# Side-chain swaps in a nanobody against a bacterial calcineurin

The target was a bacterial calcineurin: MTYVISDLHGYPLEKLKKLLKKATFSSDDFLYILGDIIDRNGDGGVEILLWLLEQVNVQLILGNHEAMLLSCDFVFDEITEDSINAISSEKIELLNNYMLNGGNATLKALRNLPKNTQQDILDYLRDCPLYEAVTASEKDFILVHSGFNNFNKNKKIRDYSSDDLLWARPELDDKYYDDITTVFGHTPTFSYGEEYKGKIIKTSTWIDIDCGAAYGNEPILLRLDDYKEFKLQL

The starting nanobody (VHH) was: QVQLQESGGGLVQPGGSLRLSCAASGFDGRMVFMSWVRQAPGEGREWVSSIIWRSGNTYYADSVKGRFTIARDNVKNTLYLLMDSLKSDDTAVYYCARSDLLDFFYSWGQGTQVTVSS

Predicted starting complex, target first:
Amino acid sequence: MTYVISDLHGYPLEKLKKLLKKATFSSDDFLYILGDIIDRNGDGGVEILLWLLEQVNVQLILGNHEAMLLSCDFVFDEITEDSINAISSEKIELLNNYMLNGGNATLKALRNLPKNTQQDILDYLRDCPLYEAVTASEKDFILVHSGFNNFNKNKKIRDYSSDDLLWARPELDDKYYDDITTVFGHTPTFSYGEEYKGKIIKTSTWIDIDCGAAYGNEPILLRLDDYKEFKLQL
Amino acid sequence: QVQLQESGGGLVQPGGSLRLSCAASGFDGRMVFMSWVRQAPGEGREWVSSIIWRSGNTYYADSVKGRFTIARDNVKNTLYLLMDSLKSDDTAVYYCARSDLLDFFYSWGQGTQVTVSS
């Protein structure tokens, strides 16, 4: 069976494993994580990234936070007075913006890893797709971090820019493709109204699964085959 | 821990000037860059300018190049932002921020309001 979860932002790996066990997730199943594992909370999601390196049935779809980390990968080169003095204006801006978005937790945790492990994680992220098309129980889904900026029903998904796929914030009445359901995170469902707090939003064309884990809500694991929701009871 | 205190904000007419100050304490300054960040009403935070504390190398967002000047005073441990040719689009709360590149420590102050209006 096919499962999705999103926007974990440093959620503890032990709790993720409990959630997967509650759903009877096994080696015959597949999990897609719709981006934003990292930053803000805990160890910045680094333990989940290390776990992902060992999994054959779990795939990360790149989120805007992983893209920001990759844009700042120069901080893993040797930091000296000479290298900091040679840093470009573009790199200073990128790093400042990443730190404003909670990147310090992730950078600190990664710095503590062996250098080859740091590079293995960065290479994993560089290879992550921006979207996946999947079929679950004869239903077709597009999996993406944020939805689509500049949506056009006649535009092929591969023709969108990375920014269009990473930084979208759809309106509640926006419609996407009619013949495939778009599943995304990035915009916490409570941002559409208090009545949506801690809940998935499902429309005729899309599903928002970001329940606001970064803001203290428990994430929801969704099984695409039957839309069954799994959540840890606290 | 480093504490950051901004001052010097106020009301100014378009084309006017202001000098913002940020008093900083409790840091050694070697691998530190200091920044100005602003937030306009209803918007996200926008990076404005940075300085590498030890070298004095300066960096500016395109929106402020040629109008704003970042500076530091090593004796007073004070960061400045000299703002000239102010426009209504510069209206925001301005924050001083500090980053240490060795341990990724990041801190920022309470902000000072700048209002540019006719």
């Amino acid at each position: 069976m096919t499962y999705v979860i999103s926007d974990l932002h440093g959620y503890p790996l032990e709790k993720l494993k409990k959630l997967l066990k509650k759903a009877t997730f096994s080696s015959d199943d597949f999990l897609y994580i719709l981006g934003d594992i990292i930053d803000r909370n805990g160890d910045g999601g680094v333990e989940i990234l290390l776990w992902l390196l060992e999994q054959v049935n779990v795939q990360l779809i790149l989120g805007n936070h992983e893209a920001m980390l990759l844009s700042c990968d120069f901080v893993f080169d040797e930091i000296t007075e000479d290298s900091i003095n040679a840093i470009s204006s573009e790199k200073i801006e990128l790093l400042n913006n990443y730190m404003l978005n909670g990147g310090n937790a992730t950078l600190k945790a990664l710095r503590n890893l062996p250098k080859n492990t740091q590079q293995d994680i960065l290479d994993y992220l560089r290879d992550c797709p921006l979207y996946e098309a999947v079929t679950a129980s004869e239903k077709d889904f597009i999996l993406v971090h944020s939805g689509f900026n500049n949506f056009n029903k006649n535009k092929k998904i591969r023709d969108y820019s990375s920014d269009d796929l990473l930084w979208a914030r759809p309106e509640l009445d926006d419609k996407y493709y009619d013949d495939i359901t778009t599943v995304f995170g990035h915009t916490p469902t409570f941002s559409y109204g208090e009545e949506y707090k801690g809940k998935i939003i499902k429309t005729s064309t899309w599903i928002d699964i970001d329940c606001g884990a970064a803001y203290g809500n428990e994430p929801i694991l969704l099984r695409l085959d039957d839309y069954k929701e799994f959540k840890l009871q606290l | 821990q480093v504490q950051l205190q901004e001052s010097g904000g106020g009301l100014v007419q378009p084309g006017g000037s202001l000098r913002l100050s940020c008093a900083a304490s409790g840091f050694d300054g070697r691998m530190v860059f200091m920044s100005w960040v602003r937030q306009a009403p209803g918007e996200g935070r926008e990076w404005v300018s940075s300085i590498i504390w030890r070298s004095g190398n300066t960096y500016y967002a395109d929106s402020v190049k040629g109008r704003f000047t970042i500076a530091r005073d090593n004796v007073k441990n004070t960061l400045y932002l000299l703002m000239d040719s102010l426009k209504s689009d510069d209206t925001a709360v301005y924050y001083c921020a500090r980053s240490d590149l060795l341990d990724f420590f990041y801190s920022w102050g309470q902000g000072t309001q700048v209002t540019v209006s006719s």

The site was a largely helical stretch of the target, from Val75 to Arg111. The binder's CDR1 and CDR2 covered the region around target Ile84, Ile92 and Leu95, with polar links to Glu81, Asn85 and Asn96. CDR3 reached target Val75, Ile79, Met99 and Leu107, while framework residues met Ile92 and Leu100, among others.

Structures and outcomes here were all computed, so each effect on binding is a model's judgment rather than a measurement. Each variant was compared with the baseline, meaning the best design up to that point. Residues are numbered sequentially along each chain, without an antibody scheme.

## Y59D

The Y59D swap in CDR2 was predicted to bind far worse. Tyr59 had hydrogen-bonded to the backbone of target Ile87 and rested against Ser88, Ser89 and Ile92. With aspartate, the nanobody could not be placed reliably, so there were no new contacts to interpret. A short, charged side chain probably could neither cover that surface nor reach the backbone. The starting design remained the baseline.

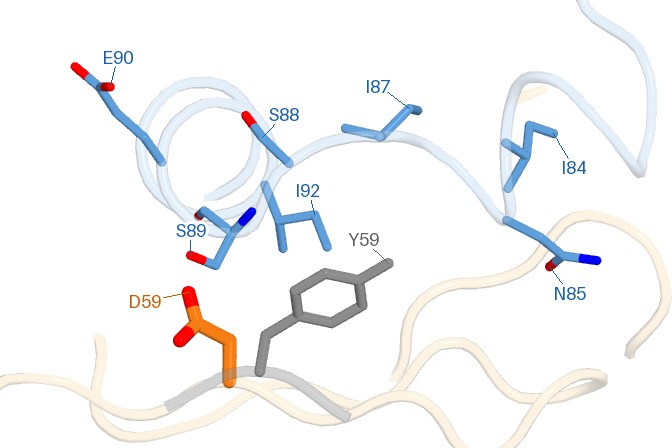
Y59D near target Ile87, Ser88, Ser89 and Ile92, with the old side chain in gray, the new one in orange and target residues in blue. Each close-up shows one of several predicted models, with close polar atoms joined by dashes; a bond that most other predictions lack is treated as absent in the text.

## I52R

Computed binding fell sharply with I52R, also in CDR2. Ile52 had made a hydrophobic contact with target Ile84, and the arginine variant gave no trustworthy binding geometry. The likely problem was a long, charged group forced against a nonpolar side chain, where it would lose water without compensation. Ile52 stayed.

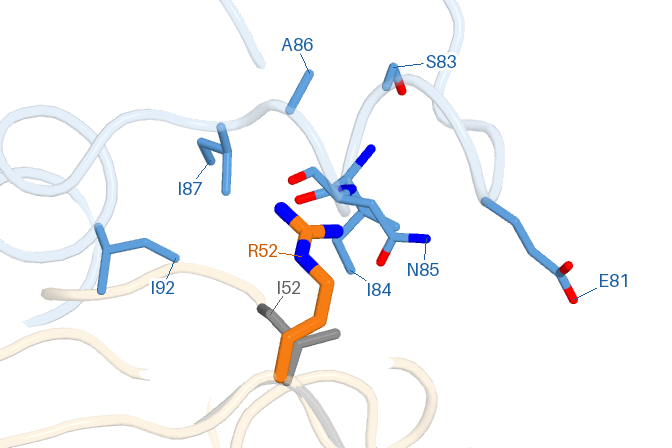
I52R, laid onto the earlier design's pose, near target Glu81, Ile84, Asn85 and Ile92.

## M31F

M31F in CDR1 produced a large predicted gain. Met31 had touched target Thr80 and Ile84, and phenylalanine kept those contacts while extending to Ile79 and Glu81. Over in CDR3, binder Phe104 picked up target Lys108, and binder Tyr106 picked up target Asn104.

A broad, rigid ring plausibly covered this patch more fully than the flexible methionine, and the distant changes suggested a small adjustment in how the nanobody sat. This variant became the baseline.

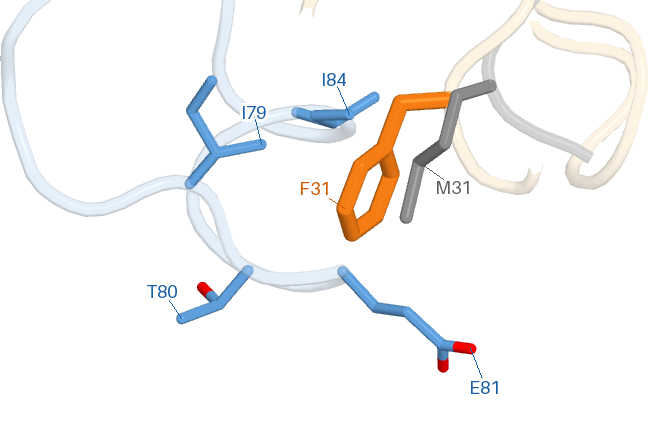
M31F beside target Ile79, Thr80, Glu81 and Ile84.

## N57Q

Predicted affinity was about the same after N57Q. In the baseline, this CDR2 asparagine only grazed target Asn85, and glutamine did likewise. Extending the amide by a carbon apparently offered nothing new, so Asn57 was retained.

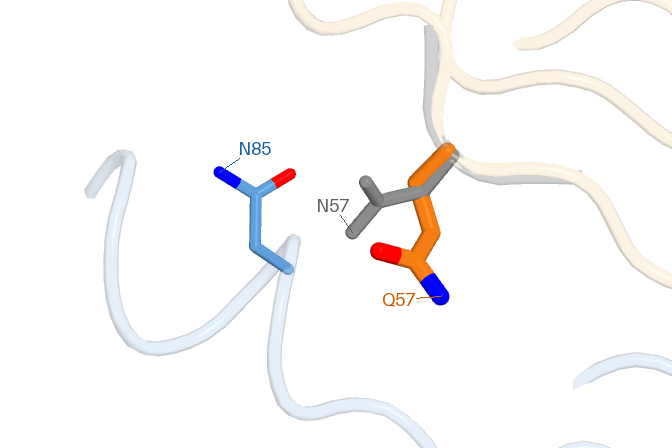
N57Q next to target Asn85.

## F33I

The CDR1 swap F33I was predicted to stabilize the complex. Phe33 had leaned on target Leu95, whereas isoleucine made only light contact with Ile84, Ile92 and Leu95. Those contacts alone did not explain the gain. One possibility was that the smaller side chain eased crowding while keeping the spot hydrophobic. Ile33 joined Phe31 in the baseline.

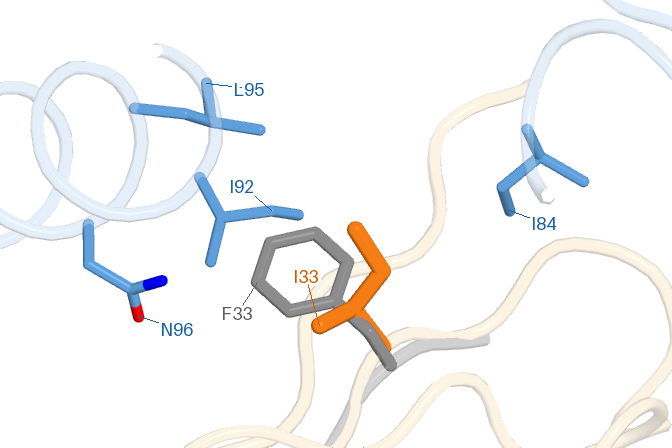
F33I among target Ile84, Ile92, Leu95 and Asn96.

## L102Y

L102Y in CDR3 left computed binding essentially unchanged. Leu102 had lain against target Ile79 while its backbone hydrogen-bonded to target Arg111, and tyrosine kept only the backbone bond. Elsewhere, binder Arg30 gained contact with target Glu81, and binder Phe31 lost contact with target Ile84. These shifts may have offset one another or simply mattered little. The swap was not carried forward.

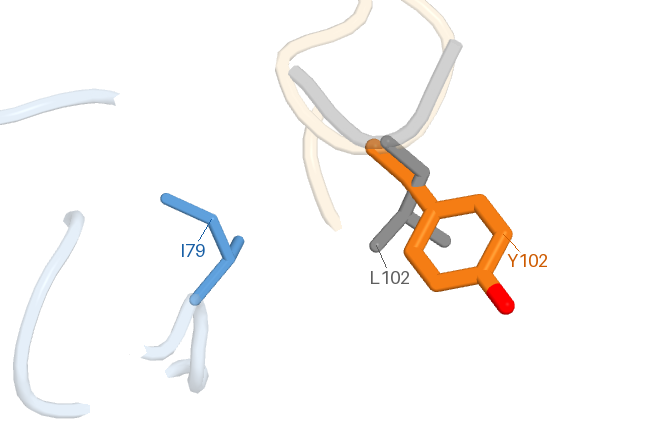
L102Y alongside target Ile79.

## S99I

With S99I in CDR3, predicted affinity was higher. The binder's Ser99 had scarcely reached the target's Met99, but isoleucine settled against it. Replacing a small hydroxyl-bearing residue with a branched hydrocarbon probably buried more of the methionine's nonpolar surface. The baseline now carried M31F, F33I and S99I.

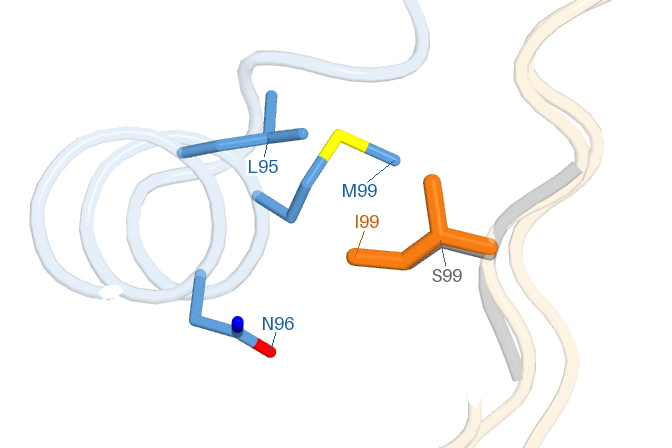
S99I facing target Leu95, Asn96 and Met99.

## L102K

The L102K variant was predicted to bind about as well as the baseline. Like tyrosine, lysine gave up the contact with target Ile79 and preserved the backbone hydrogen bond to target Arg111. Similar results with aliphatic, aromatic and charged residues suggested that side-chain identity counted for little here. Leu102 was kept.

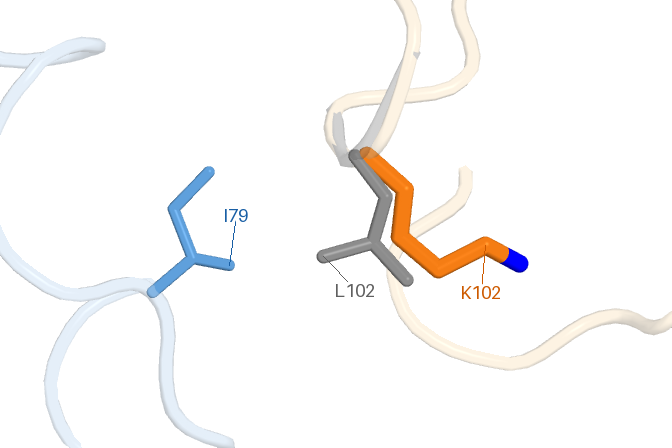
L102K alongside target Ile79.

## S35Y

S35Y in CDR1 was predicted to destabilize the complex. Ser35 had formed a hydrogen bond with target Asn96, whereas tyrosine pressed against that residue without the bond. Both side chains have a hydroxyl, but tyrosine holds it much farther from the backbone, which likely spoiled the geometry. The baseline kept its serine.

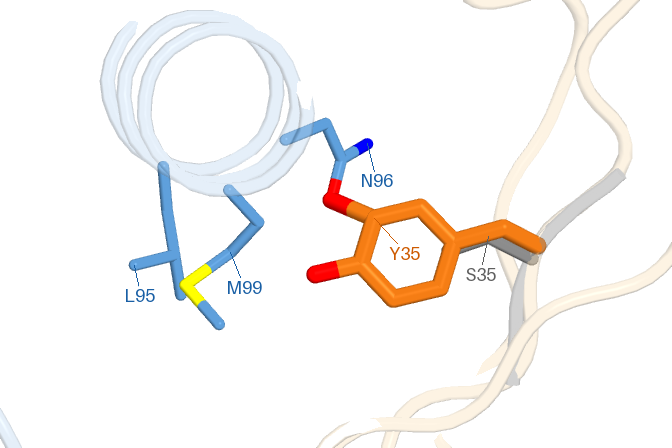
S35Y near target Leu95, Asn96 and Met99.

## F105W

Computed binding held steady with F105W in CDR3. Phenylalanine and tryptophan each just brushed target Lys108, so the larger ring seemed to find no extra surface. A salt bridge appeared between binder Arg30 and target Glu81, but it brought no evident benefit, and the swap was set aside.

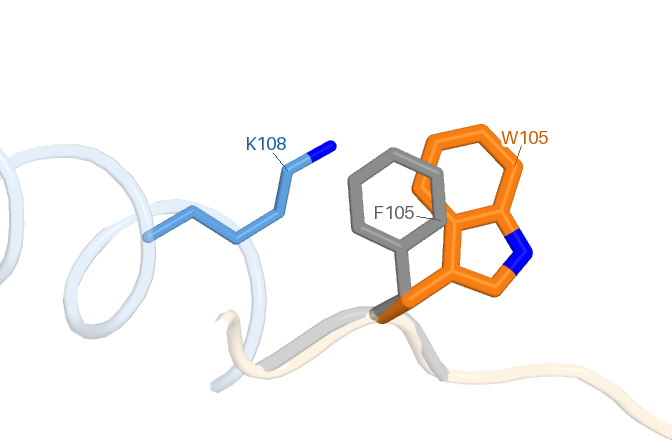
F105W next to target Lys108.

## I33V

Trimming the CDR1 side chain with I33V made no clear difference to predicted affinity. Ile33 had lightly touched target Ile92 and Leu95. Valine retained only the glancing contact with Ile92, while binder Ile99 now met target Leu95, perhaps compensating. This fitted the idea that a modest aliphatic residue was enough at position 33. Isoleucine remained in the baseline.

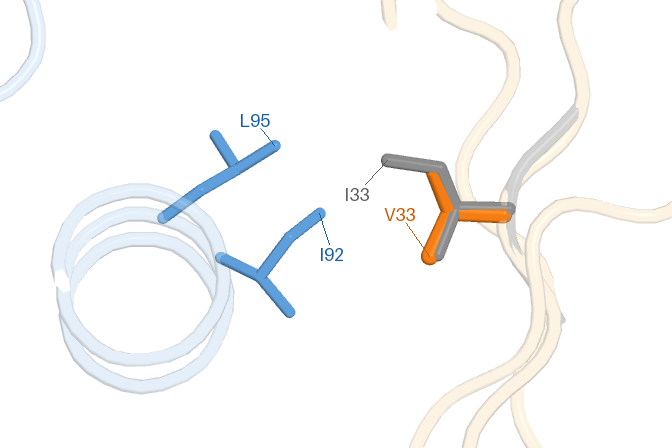
I33V beside target Ile92 and Leu95.

## F105Y

F105Y gave neither a predicted gain nor a loss. Tyrosine skimmed target Lys108 much as phenylalanine had, and its hydroxyl made no new bond to the target. Together with the tryptophan variant, this pointed to a peripheral position that tolerated different aromatic rings. Phe105 stayed.

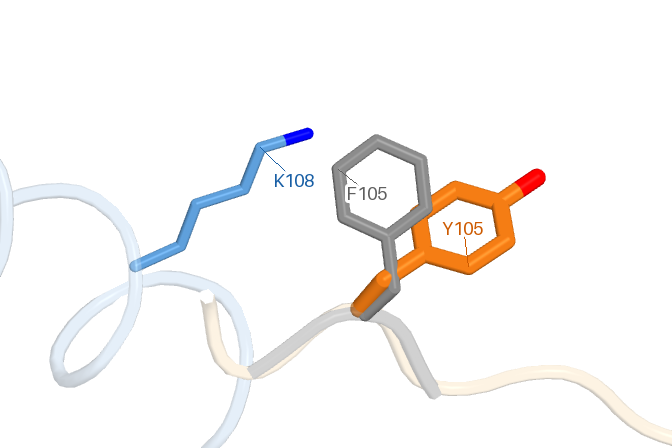
F105Y next to target Lys108.

## R30K

The CDR1 swap R30K was predicted to be neutral for binding. Arginine and lysine both made only marginal contact with target Glu81. The positive charge was conserved, so this variant did not test whether charge mattered there. The baseline was unchanged.

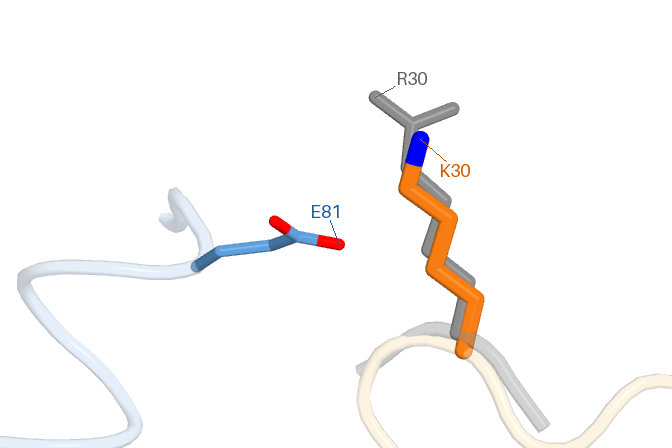
R30K near target Glu81.

## I99E

Computed binding went down with I99E in CDR3. Glutamate still lay against target Met99, as isoleucine had, so a missing contact did not account for the result. More likely, a carboxylate was costly to shield from water beside a nonpolar methionine. Ile99 was retained.

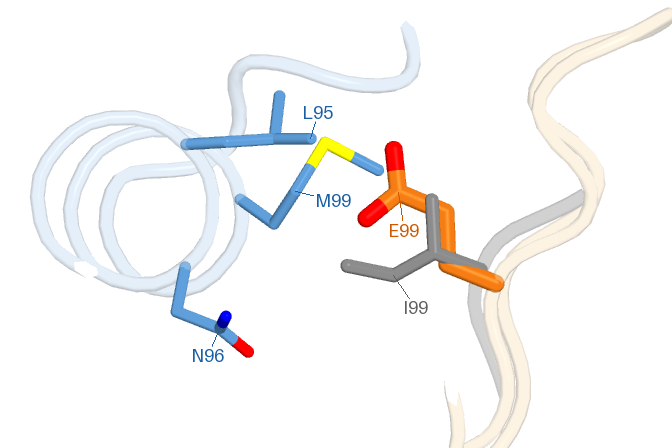
I99E facing target Leu95, Asn96 and Met99.

## The final design: M31F, F33I and S99I

The best design overall combined M31F, F33I and S99I. It was predicted to bind far better than the start, and its interface was modelled with confidence.

Its sequence was: QVQLQESGGGLVQPGGSLRLSCAASGFDGRFVIMSWVRQAPGEGREWVSSIIWRSGNTYYADSVKGRFTIARDNVKNTLYLLMDSLKSDDTAVYYCARIDLLDFFYSWGQGTQVTVSS

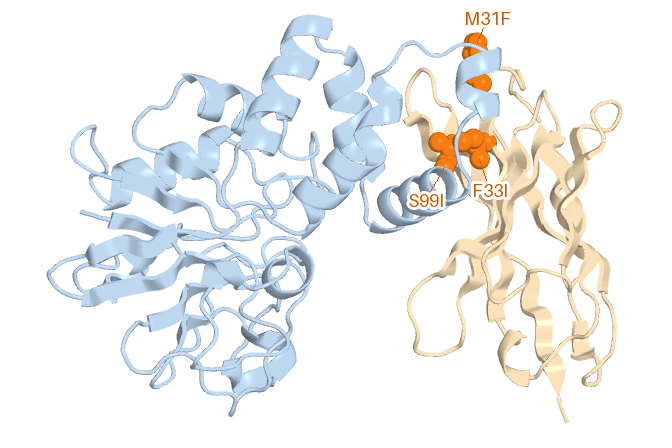
The whole final complex, with the target in pale blue, the binder in pale orange and the side chains that differ from the start as orange spheres.

## What this target wants from a binder

The predictions favored hydrophobic side chains sized to each spot. That meant an aromatic ring at binder position 31, spanning target Ile79 to Glu81 and Ile84, and a smaller isoleucine or valine at position 33. At binder position 99, isoleucine suited target Met99 better than either serine or glutamate.

They also favored keeping binder Ile52 against target Ile84, binder Tyr59 bonded to the backbone of target Ile87, and the small binder Ser35 bonded to target Asn96. The binder's framework residues Val37, Arg45 and Trp47, its CDR2 residues Ser50, Arg54 and Ser55, and its CDR3 residues Leu101, Phe104 and Tyr106 contributed further contacts, although none was varied. Binder positions 30, 57, 102 and 105 tolerated the swaps tried.

By these predictions, the main things to avoid were charge in place of the packing residues at binder positions 52, 59 and 99, and a bulky ring at position 33 or 35.